# Nanobody replacements against a MoaD/ThiS family protein

The target was a MoaD/ThiS family protein from Chloroflexota. The site addressed by the nanobody spanned a strand, the loop following it and a neighbouring helical surface, with acidic, basic and hydrophobic side chains.

Target sequence: MTVRFTGELRSLAGQGSMLLSLEEGATLRDAIVAAGELASPAFAEQAIRPFLEGKPGVPLLLLNRRLCSGSELDRMVGEGDVVAFVLPMEGG

Starting nanobody: QVQLVETGGGSVQAGDSLTLSCAASERISSFARMGWYRQVPGKEREPVAALYRGVRDPNYADSVEGRFTISRDNAKNTMYLRMSSLKPEDTAVYYCAAAGNGDYPGSYPYWGQGTQVTVSS

Computed backbone of the complex, before any changes:
């Protein structure tokens, strides 16, 4: 699985992307928790935690370029999937 | 309450191998994260190795990569740290730690008591 961080999230995460080797049966929840741990404490606290708590959120989570909500965290994911953390459209 | 108990620490010579065990009072398959930390007196705890549920590859500190192997046995409810090619610099108190789904990434609410590893020249 590829995890991507876009825009200002790259600075927060400390990197633009990472690769995760997933086990069979891995869920989207498993992937984003690991991504948060491996990225940075700031990213984990400011991006992953609010998403896991179901808060209306920045950043948005994309799975294979499709928007995902917190209700989809138990979906299975695999090696070919791409997860992206993106900021909403900026107004100014 | 979750309890973690480390065993397997001791005094060894440089170049030796040692395996640490971390037994848990709850199923380790329910933890989103488990790992090993170490602490030299007067310094902060530092991460050594970690496992993430659903992720195949463990994460290792640069100083131990290639020498240490973290693993788990869900049937025995135990996490392991196999340490090979030990160096005097590996001398520390080793702690196991765990976190569930509801715990913040980067935060480990559950810790063992620690086990001393001493590596002599």
């Amino acid at each position: 699985m590829t995890v991507r961080f876009t825009g200002e999230l790259r600075s927060l995460a400390g990197q633009g992307s990472m690769l995760l080797s997933l086990e069979e049966g891995a869920t989207l929840r498993d992937a984003i928790v690991a991504a948060g741990e491996l990225a940075s404490p700031a990213f984990a606290e400011q991006a992953i935690r609010p998403f896991l708590e179901g808060k209306p959120g920045v950043p948005l989570l994309l799975l294979n370029r499709r928007l995902c909500s917190g209700s989809e965290l138990d979906r299975m994911v695999g090696e070919g999937d791409v997860v992206a953390f993106v900021l909403p459209m900026e107004g100014g | 309450q979750v309890q973690l108990v480390e065993t397997g620490g001791g005094s060894v010579q440089a170049g030796d191998s040692l395996t640490l065990s971390c037994a848990a009072s709850e199923r380790i398959s329910s933890f989103a994260r488990m790992g090993w930390y170490r602490q030299v007196p007067g310094k902060e705890r530092e991460p050594v190795a970690a496992l993430y549920r659903g992720v195949r590859d463990p994460n290792y500190a640069d100083s131990v990569e290639g020498r240490f192997t973290i693993s788990r046995d869900n049937a025995k409810n135990t996490m392991y740290l196999r340490m090979s090619s030990l160096k005097p610099e590996d001398t520390a108190v080793y702690y196991c730690a765990a976190a569930g789904n509801g715990d913040y990434p980067g935060s480990y609410p559950y810790w063992g008591q620690g086990t001393q590893v001493t590596v002599s020249s």

All structures were generated by a model, and all binding effects were predicted from them rather than measured. Numbering is sequential along each chain, not by an antibody scheme. Every replacement was made in the binder, and each step was compared with the current lead, the best design up to then.

## Step 1: Arg33Tyr

With Arg33Tyr, the binder was predicted to bind far less avidly. Arg33, in CDR1, had rested against target Val33 and Glu37 and formed a salt bridge with the latter. The tyrosine variant could not be placed reliably, so its contacts were unknown; lost charge and a bulky ring were both possible causes. The starting design remained the current lead.

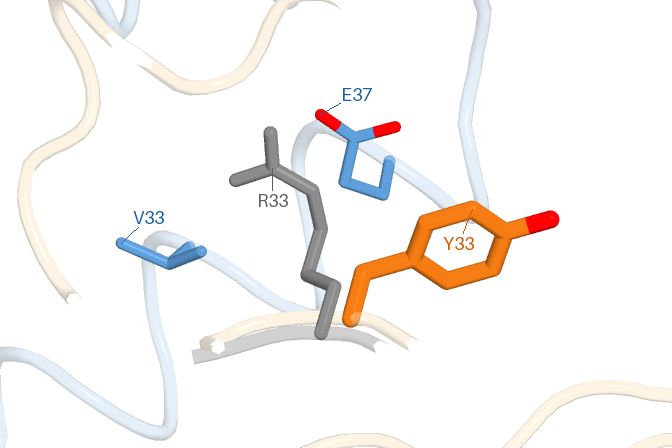
Arg33Tyr near target Val33 and Glu37, with the old side chain gray, the new one orange and target residues blue. These views use one predicted model apiece and draw its polar contacts as dashes; the text goes by what most predictions agree on, which may be fewer bonds.

## Step 2: Arg33Asn

Under Arg33Asn, predicted binding was worse. Asparagine hydrogen-bonded to target Glu37 but lost the salt bridge and the contact with target Val33. A short neutral amide apparently could not substitute for a long charged side chain, and Arg33 stayed.

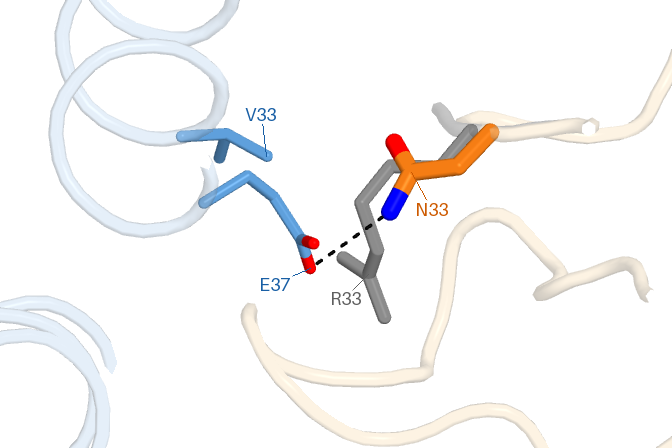
Arg33Asn beside target Val33 and Glu37.

## Step 3: Pro58Ala

Once Pro58Ala was made, binding was expected to be better. This CDR2 proline had no consistent target contact, and alanine only grazed target Leu38. Nearby, binder Val55 gained contact with target Ala34, while binder Asp57 met target Leu20 and moved its hydrogen bond to the backbone of target Ser21. Binder Pro105 lost target Ile48. Removing the rigid proline may have let CDR2 settle against the strand. This variant became the current lead.

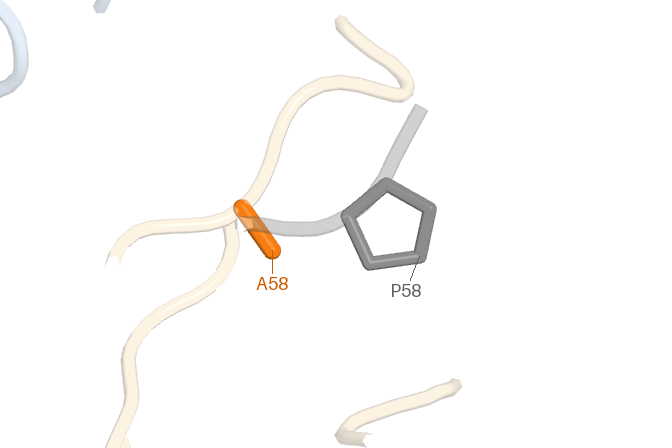
Pro58Ala, with no target residue close enough to be drawn.

## Step 4: Asn101Asp

Per the model, Asn101Asp probably did not alter affinity. Both residues at this CDR3 position only brushed target Arg29, so the added negative charge presumably had little to act on. The replacement was not kept.

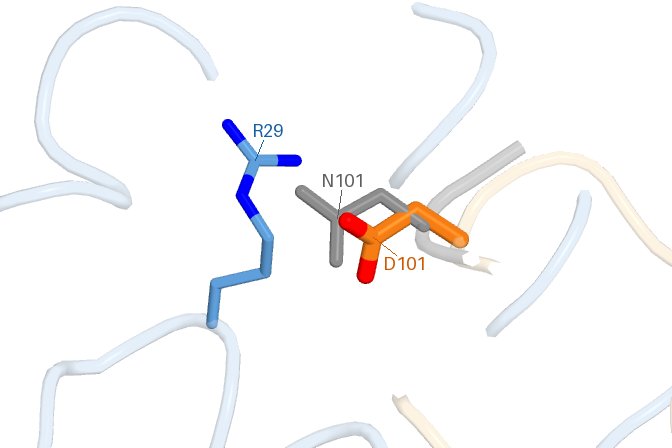
Asn101Asp near target Arg29.

## Step 5: Gly54Trp, Asp57Leu and Tyr104Trp

My reading of the prediction was that Gly54Trp, Asp57Leu and Tyr104Trp together greatly weakened binding. In CDR2, Gly54 had made a backbone hydrogen bond with target Glu23, and Asp57 had engaged target Leu20 and Ser21. In CDR3, Tyr104 had leaned on target Arg49. No dependable arrangement emerged for the variant, so the damage could not be traced to one replacement. All were dropped.

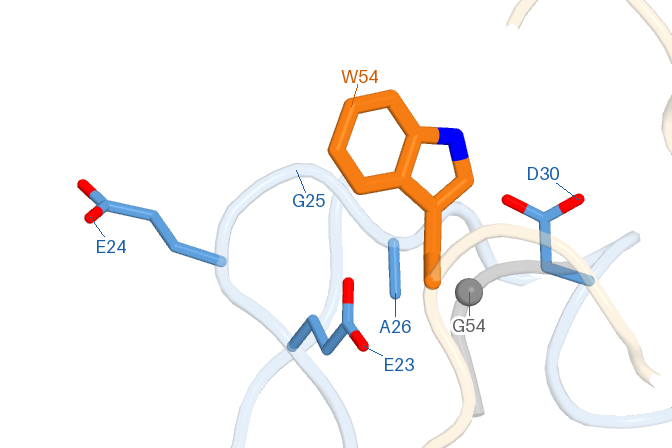
Gly54Trp with target Glu23, Glu24, Gly25, Ala26 and Asp30.

## Step 6: Asp57Asn

In predicted binding, Asp57Asn was neither a gain nor a loss. Asparagine preserved the contact with target Leu20 and the hydrogen bond to the target Ser21 backbone, and added a bond to the target Leu19 backbone and contact with target Leu38. The extra contacts brought no evident benefit, and the negative charge seemed dispensable. The current lead kept Asp57.

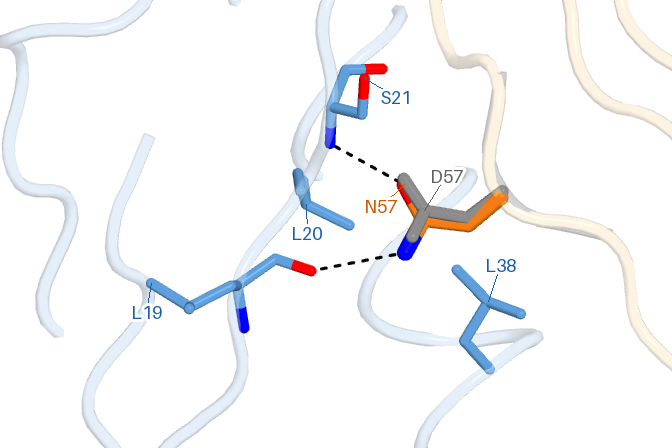
Asp57Asn with target Leu19, Leu20, Ser21 and Leu38.

## Step 7: Asn59Leu

With Asn59Leu, the modelled binder held the target less avidly. Both side chains at this CDR2 position lay against target Leu38. Pairing leucines might have seemed favorable, and the contacts did not explain the loss. Asn59 was retained.

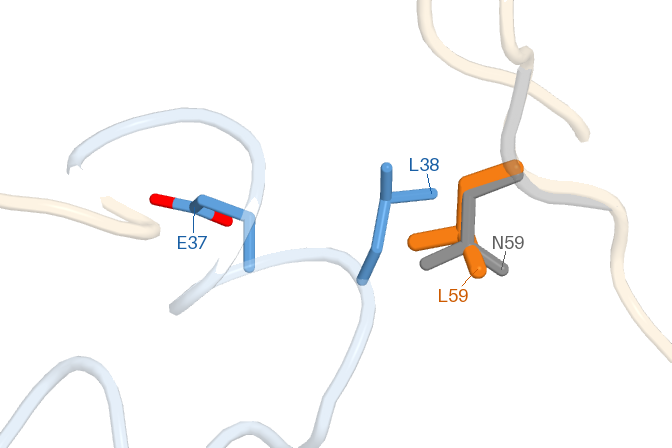
Asn59Leu beside target Glu37 and Leu38.

## Step 8: Gly54Leu

Under Gly54Leu, computed binding was better. The backbone hydrogen bond with target Glu23 survived, and the new side chain lay across target Glu23, Gly25 and Ala26, probably covering loop surface that glycine had left open. Elsewhere, binder Tyr52 gained a hydrogen bond to target Glu37, and binder Pro105 reached target Ile48 and Leu52, although binder Arg33 lost its packing against Glu37. Leu54 joined Ala58 in the current lead.

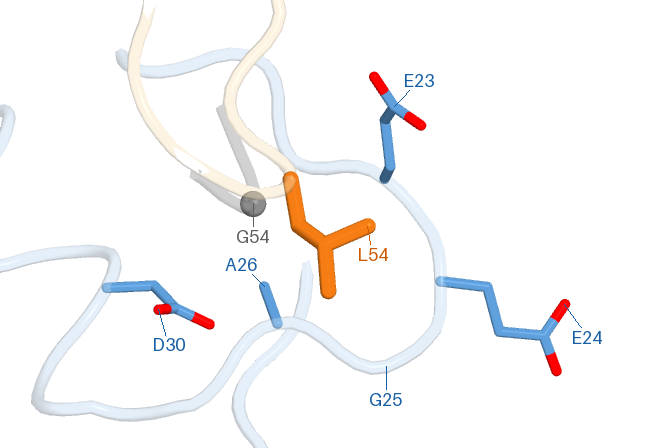
Gly54Leu with target Glu23, Glu24, Gly25, Ala26 and Asp30.

## Step 9: Arg53Gly, Tyr104Phe and Ser107Asn

When Arg53Gly, Tyr104Phe and Ser107Asn were made, binding was expected to be poorer. Glycine removed the salt bridge from CDR2 position 53 to target Asp30. In CDR3, Phe104 kept contact with target Glu53 but not Arg49 or Leu52, and Asn107 lost serine's faint contact with target Arg49.

Binder Leu54 and Val55 gained contacts with target Asp30, but the salt bridges from binder Arg33 to target Glu37 and binder Arg56 to target Glu79 disappeared. Lost charge pairing was a plausible cause, though the replacements were not separated. None was carried forward.

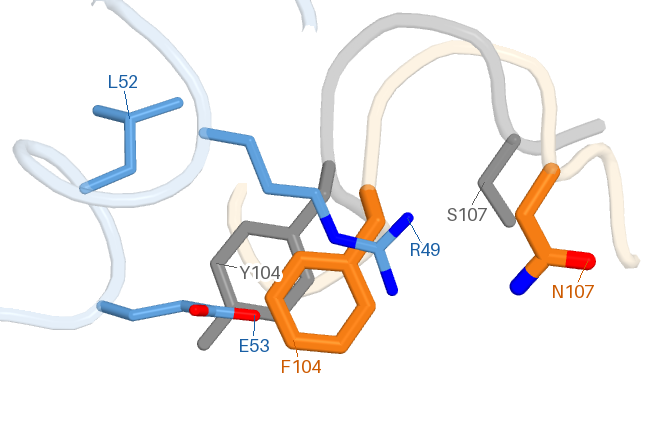
Tyr104Phe and Ser107Asn with target Arg49, Leu52 and Glu53.

## Step 10: Leu54Arg, Asn101Asp and Gly106Phe

Per the model, Leu54Arg, Asn101Asp and Gly106Phe together probably boosted affinity. Arg54 kept the backbone bond with target Glu23 and the packing against target Gly25 and Ala26, adding a hydrogen bond to the Gly25 backbone and a salt bridge with target Asp30. Phe106, in CDR3, retained glycine's backbone bond to target Glu37 and settled against that residue and target Pro41. Asp101, like asparagine, only skimmed target Arg29.

The new charge pair and the added aromatic surface could each have helped, but this step could not divide the credit. All three replacements entered the current lead.

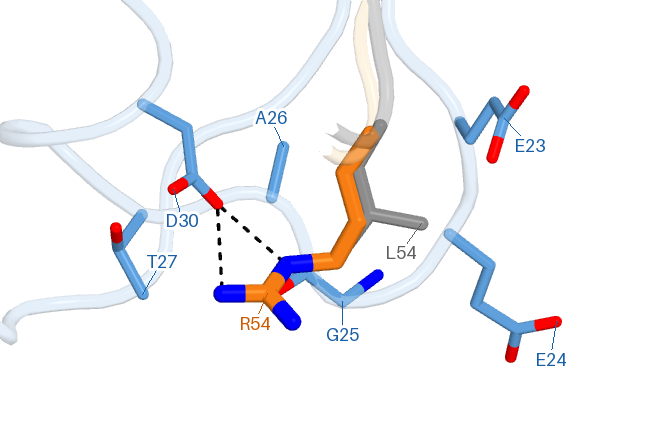
Leu54Arg with target Glu23, Glu24, Gly25, Ala26, Thr27 and Asp30.

## Step 11: Arg33Asn

I took from the prediction that Arg33Asn weakened binding in this background too. Asparagine hardly reached target Val33 and Glu37, where arginine had supplied packing and a salt bridge. Binder Tyr52 also lost its hydrogen bond to Glu37, suggesting that arginine helped organize this patch. Arg33 stayed.

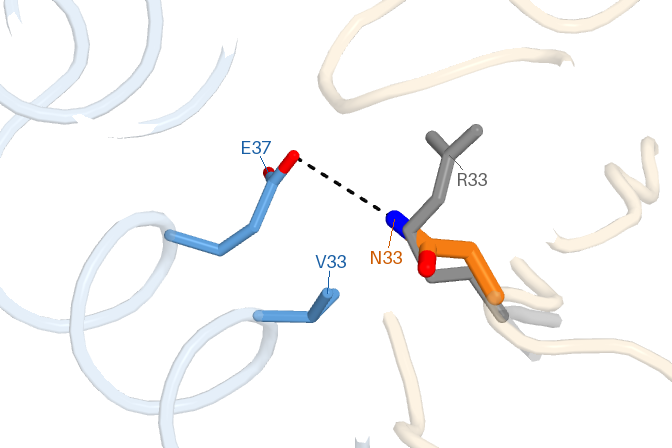
Arg33Asn with target Val33 and Glu37.

## Step 12: Arg53His, Tyr104Asn and Phe106Arg

In predicted binding, Arg53His, Tyr104Asn and Phe106Arg together fell behind the current lead. His53 touched target Asp30 without a salt bridge. Tyr104 had by now spread across target Val33, Glu37, Ala44, Ile48, Arg49 and Leu52, hydrogen-bonding to the Val33 and Glu37 backbones; asparagine reached only Arg49. Arg106 exchanged contacts with target Glu37 and Pro41 for a salt bridge with target Glu45, while binder Arg54 lost its bridge to target Asp30.

The new charge pair apparently did not offset these losses, though no replacement could be blamed alone. The set was discarded.

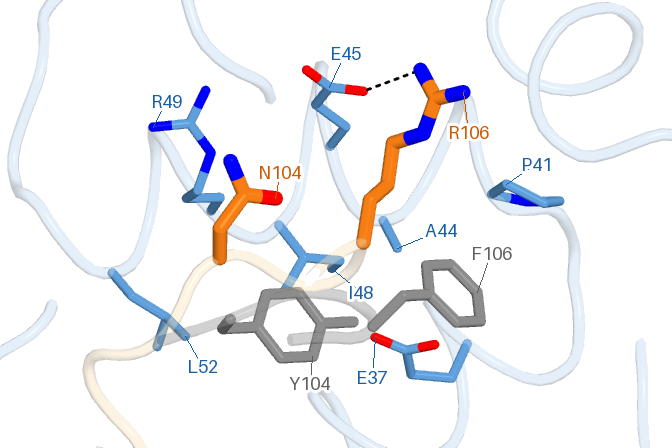
Tyr104Asn and Phe106Arg with target Glu37, Pro41, Ala44, Glu45, Ile48, Arg49 and Leu52.

## Step 13: Arg53Lys

With Arg53Lys, the binder was predicted to bind less avidly. Lysine still touched target Asp30 but formed no salt bridge, despite its positive charge. Arginine's longer reach and flat guanidinium group probably suited that carboxylate better. Arg53 was kept.

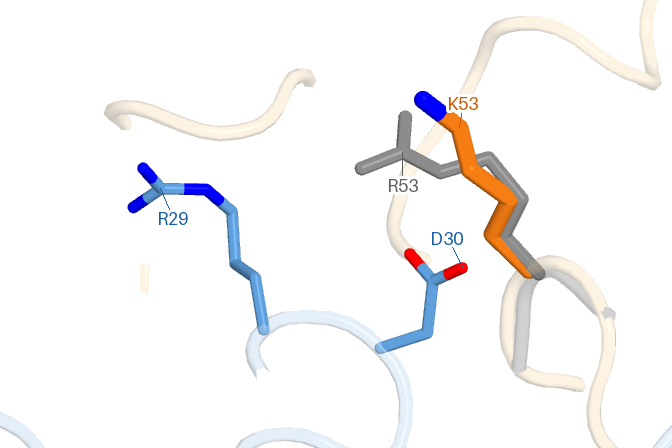
Arg53Lys near target Arg29 and Asp30.

## Step 14: Asp57Val

Under Asp57Val, modelled binding was worse. Valine touched target Leu38 but gave up target Leu20 and Ser21, including the hydrogen bond to the Ser21 backbone. The salt bridge between binder framework Arg72 and target Glu23 also vanished. Since asparagine had been tolerated, the position seemed to need a polar group able to bond to the target backbone. Asp57 remained.

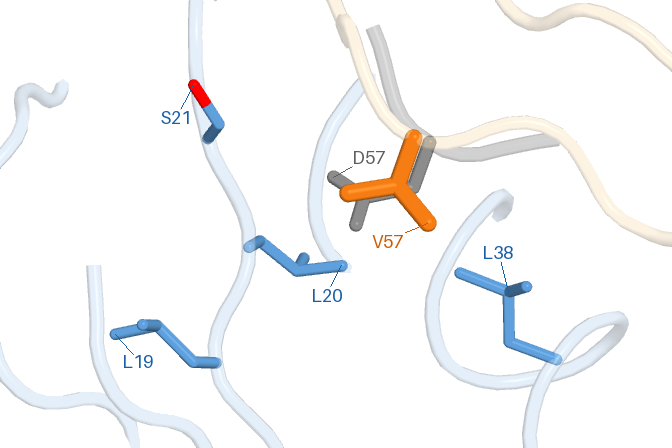
Asp57Val with target Leu19, Leu20, Ser21 and Leu38.

## Step 15: Tyr52Glu

Once Tyr52Glu was made, binding was expected to be far poorer. This CDR2 tyrosine had covered target Ala34, Glu37 and Leu38 and hydrogen-bonded to Glu37. The variant had no trustworthy modelled placement. Removing the ring and bringing a negative charge near Glu37 were both plausible causes. Tyr52 stayed.

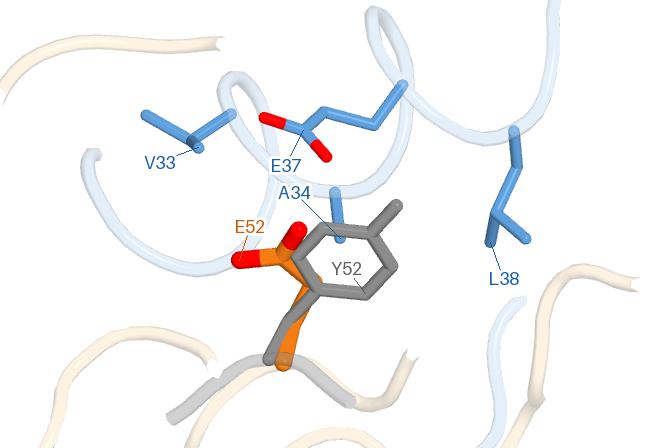
Tyr52Glu with target Val33, Ala34, Glu37 and Leu38.

## Step 16: Arg54Leu

Per the model, Arg54Leu probably lowered affinity. Leucine retained the backbone bond with target Glu23 and packed along the loop, but could not supply the salt bridge to target Asp30 or the hydrogen bond to target Gly25. Binder Arg72 also lost its bridge to Glu23. This reversal isolated position 54, supporting a contribution from arginine to the gain in step 10. Arg54 was retained.

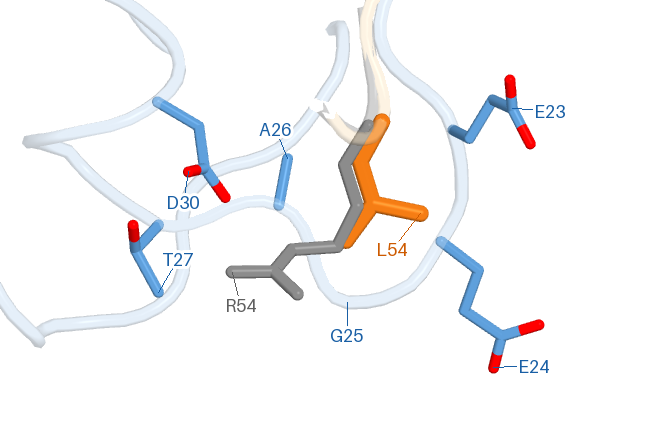
Arg54Leu with target Glu23, Glu24, Gly25, Ala26, Thr27 and Asp30.

## Step 17: Asp57Asn

My reading of the computation was that Asp57Asn again left binding about the same. Like aspartate, the amide met target Leu20 and bonded to the target Ser21 backbone, and it also reached target Leu19 and Leu38. Hydrogen bonding again seemed to matter more than charge. The current lead was unchanged.

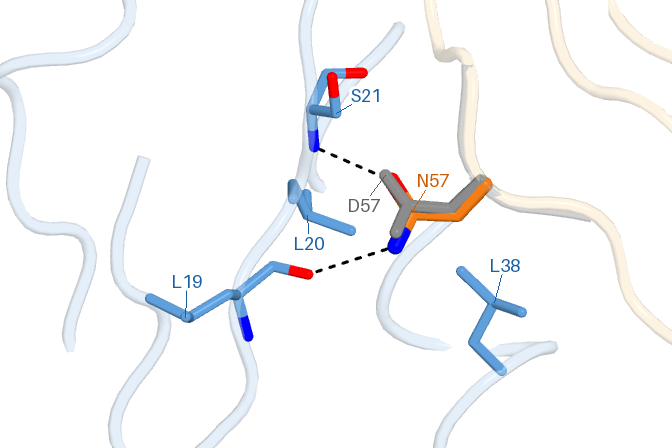
Asp57Asn beside target Leu19, Leu20, Ser21 and Leu38.

## Step 18: Tyr52Arg

In predicted binding, Tyr52Arg was a large setback from the current lead. Arginine touched target Ala34 and formed a salt bridge with target Glu37 but lost target Leu38, and binder Arg53 lost its packing against target Asp30. Both charged replacements at position 52 fared badly, suggesting that tyrosine's fit against the helix mattered more than complementary charge. Tyr52 was kept.

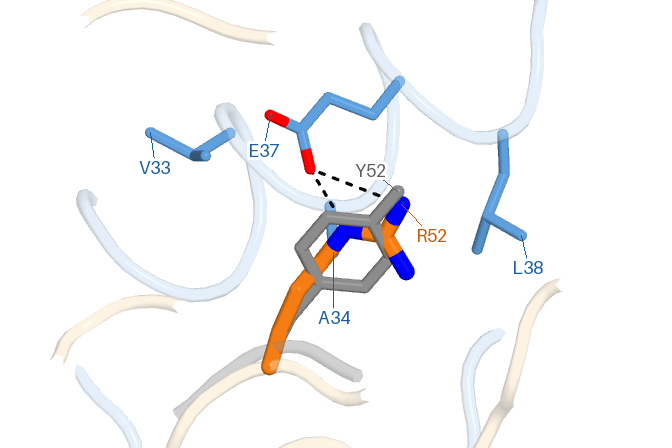
Tyr52Arg with target Val33, Ala34, Glu37 and Leu38.

## The final design and what the target wants

The best design came from step 10 and carried Pro58Ala, Gly54Arg, Asn101Asp and Gly106Phe relative to the start. It was predicted to bind far better than the starting nanobody, and its interface was modelled with confidence.

Final nanobody: QVQLVETGGGSVQAGDSLTLSCAASERISSFARMGWYRQVPGKEREPVAALYRRVRDANYADSVEGRFTISRDNAKNTMYLRMSSLKPEDTAVYYCAAAGDGDYPFSYPYWGQGTQVTVSS

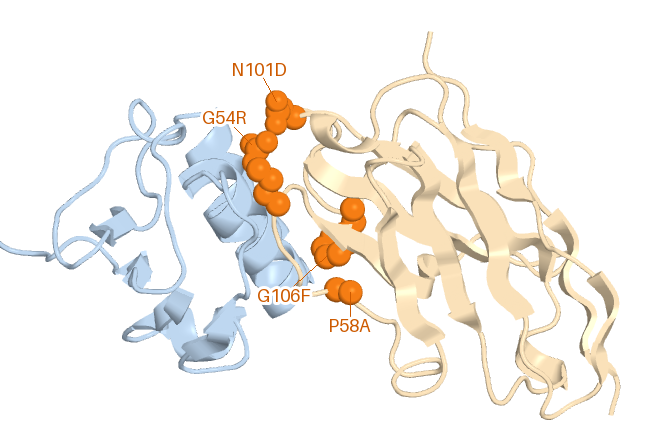
The whole final complex, with the target pale blue, the binder pale orange and side chains that differ from the start as orange spheres.

The predictions favored a binder that met the target's acidic residues with arginine: at binder position 33 for target Glu37, and at 53 and 54 for target Asp30. Elsewhere in CDR2, they favored tyrosine at 52 against the helix, aspartate or asparagine at 57 for the target backbone, alanine over proline at 58, and asparagine over leucine at 59.

In CDR3, the favored design covered the helical surface with Tyr104, Pro105 and Phe106. That evidence was less direct, since 104 and 106 changed only alongside other positions and 105 never changed. Binder position 101 accepted asparagine or aspartate.

The predictions argued against replacing the arginines at 33, 53 and 54, even with lysine at 53, and against a charged residue at 52 or a nonpolar one such as valine at 57. They favored added contact where the existing salt bridges, backbone hydrogen bonds and aromatic packing were preserved.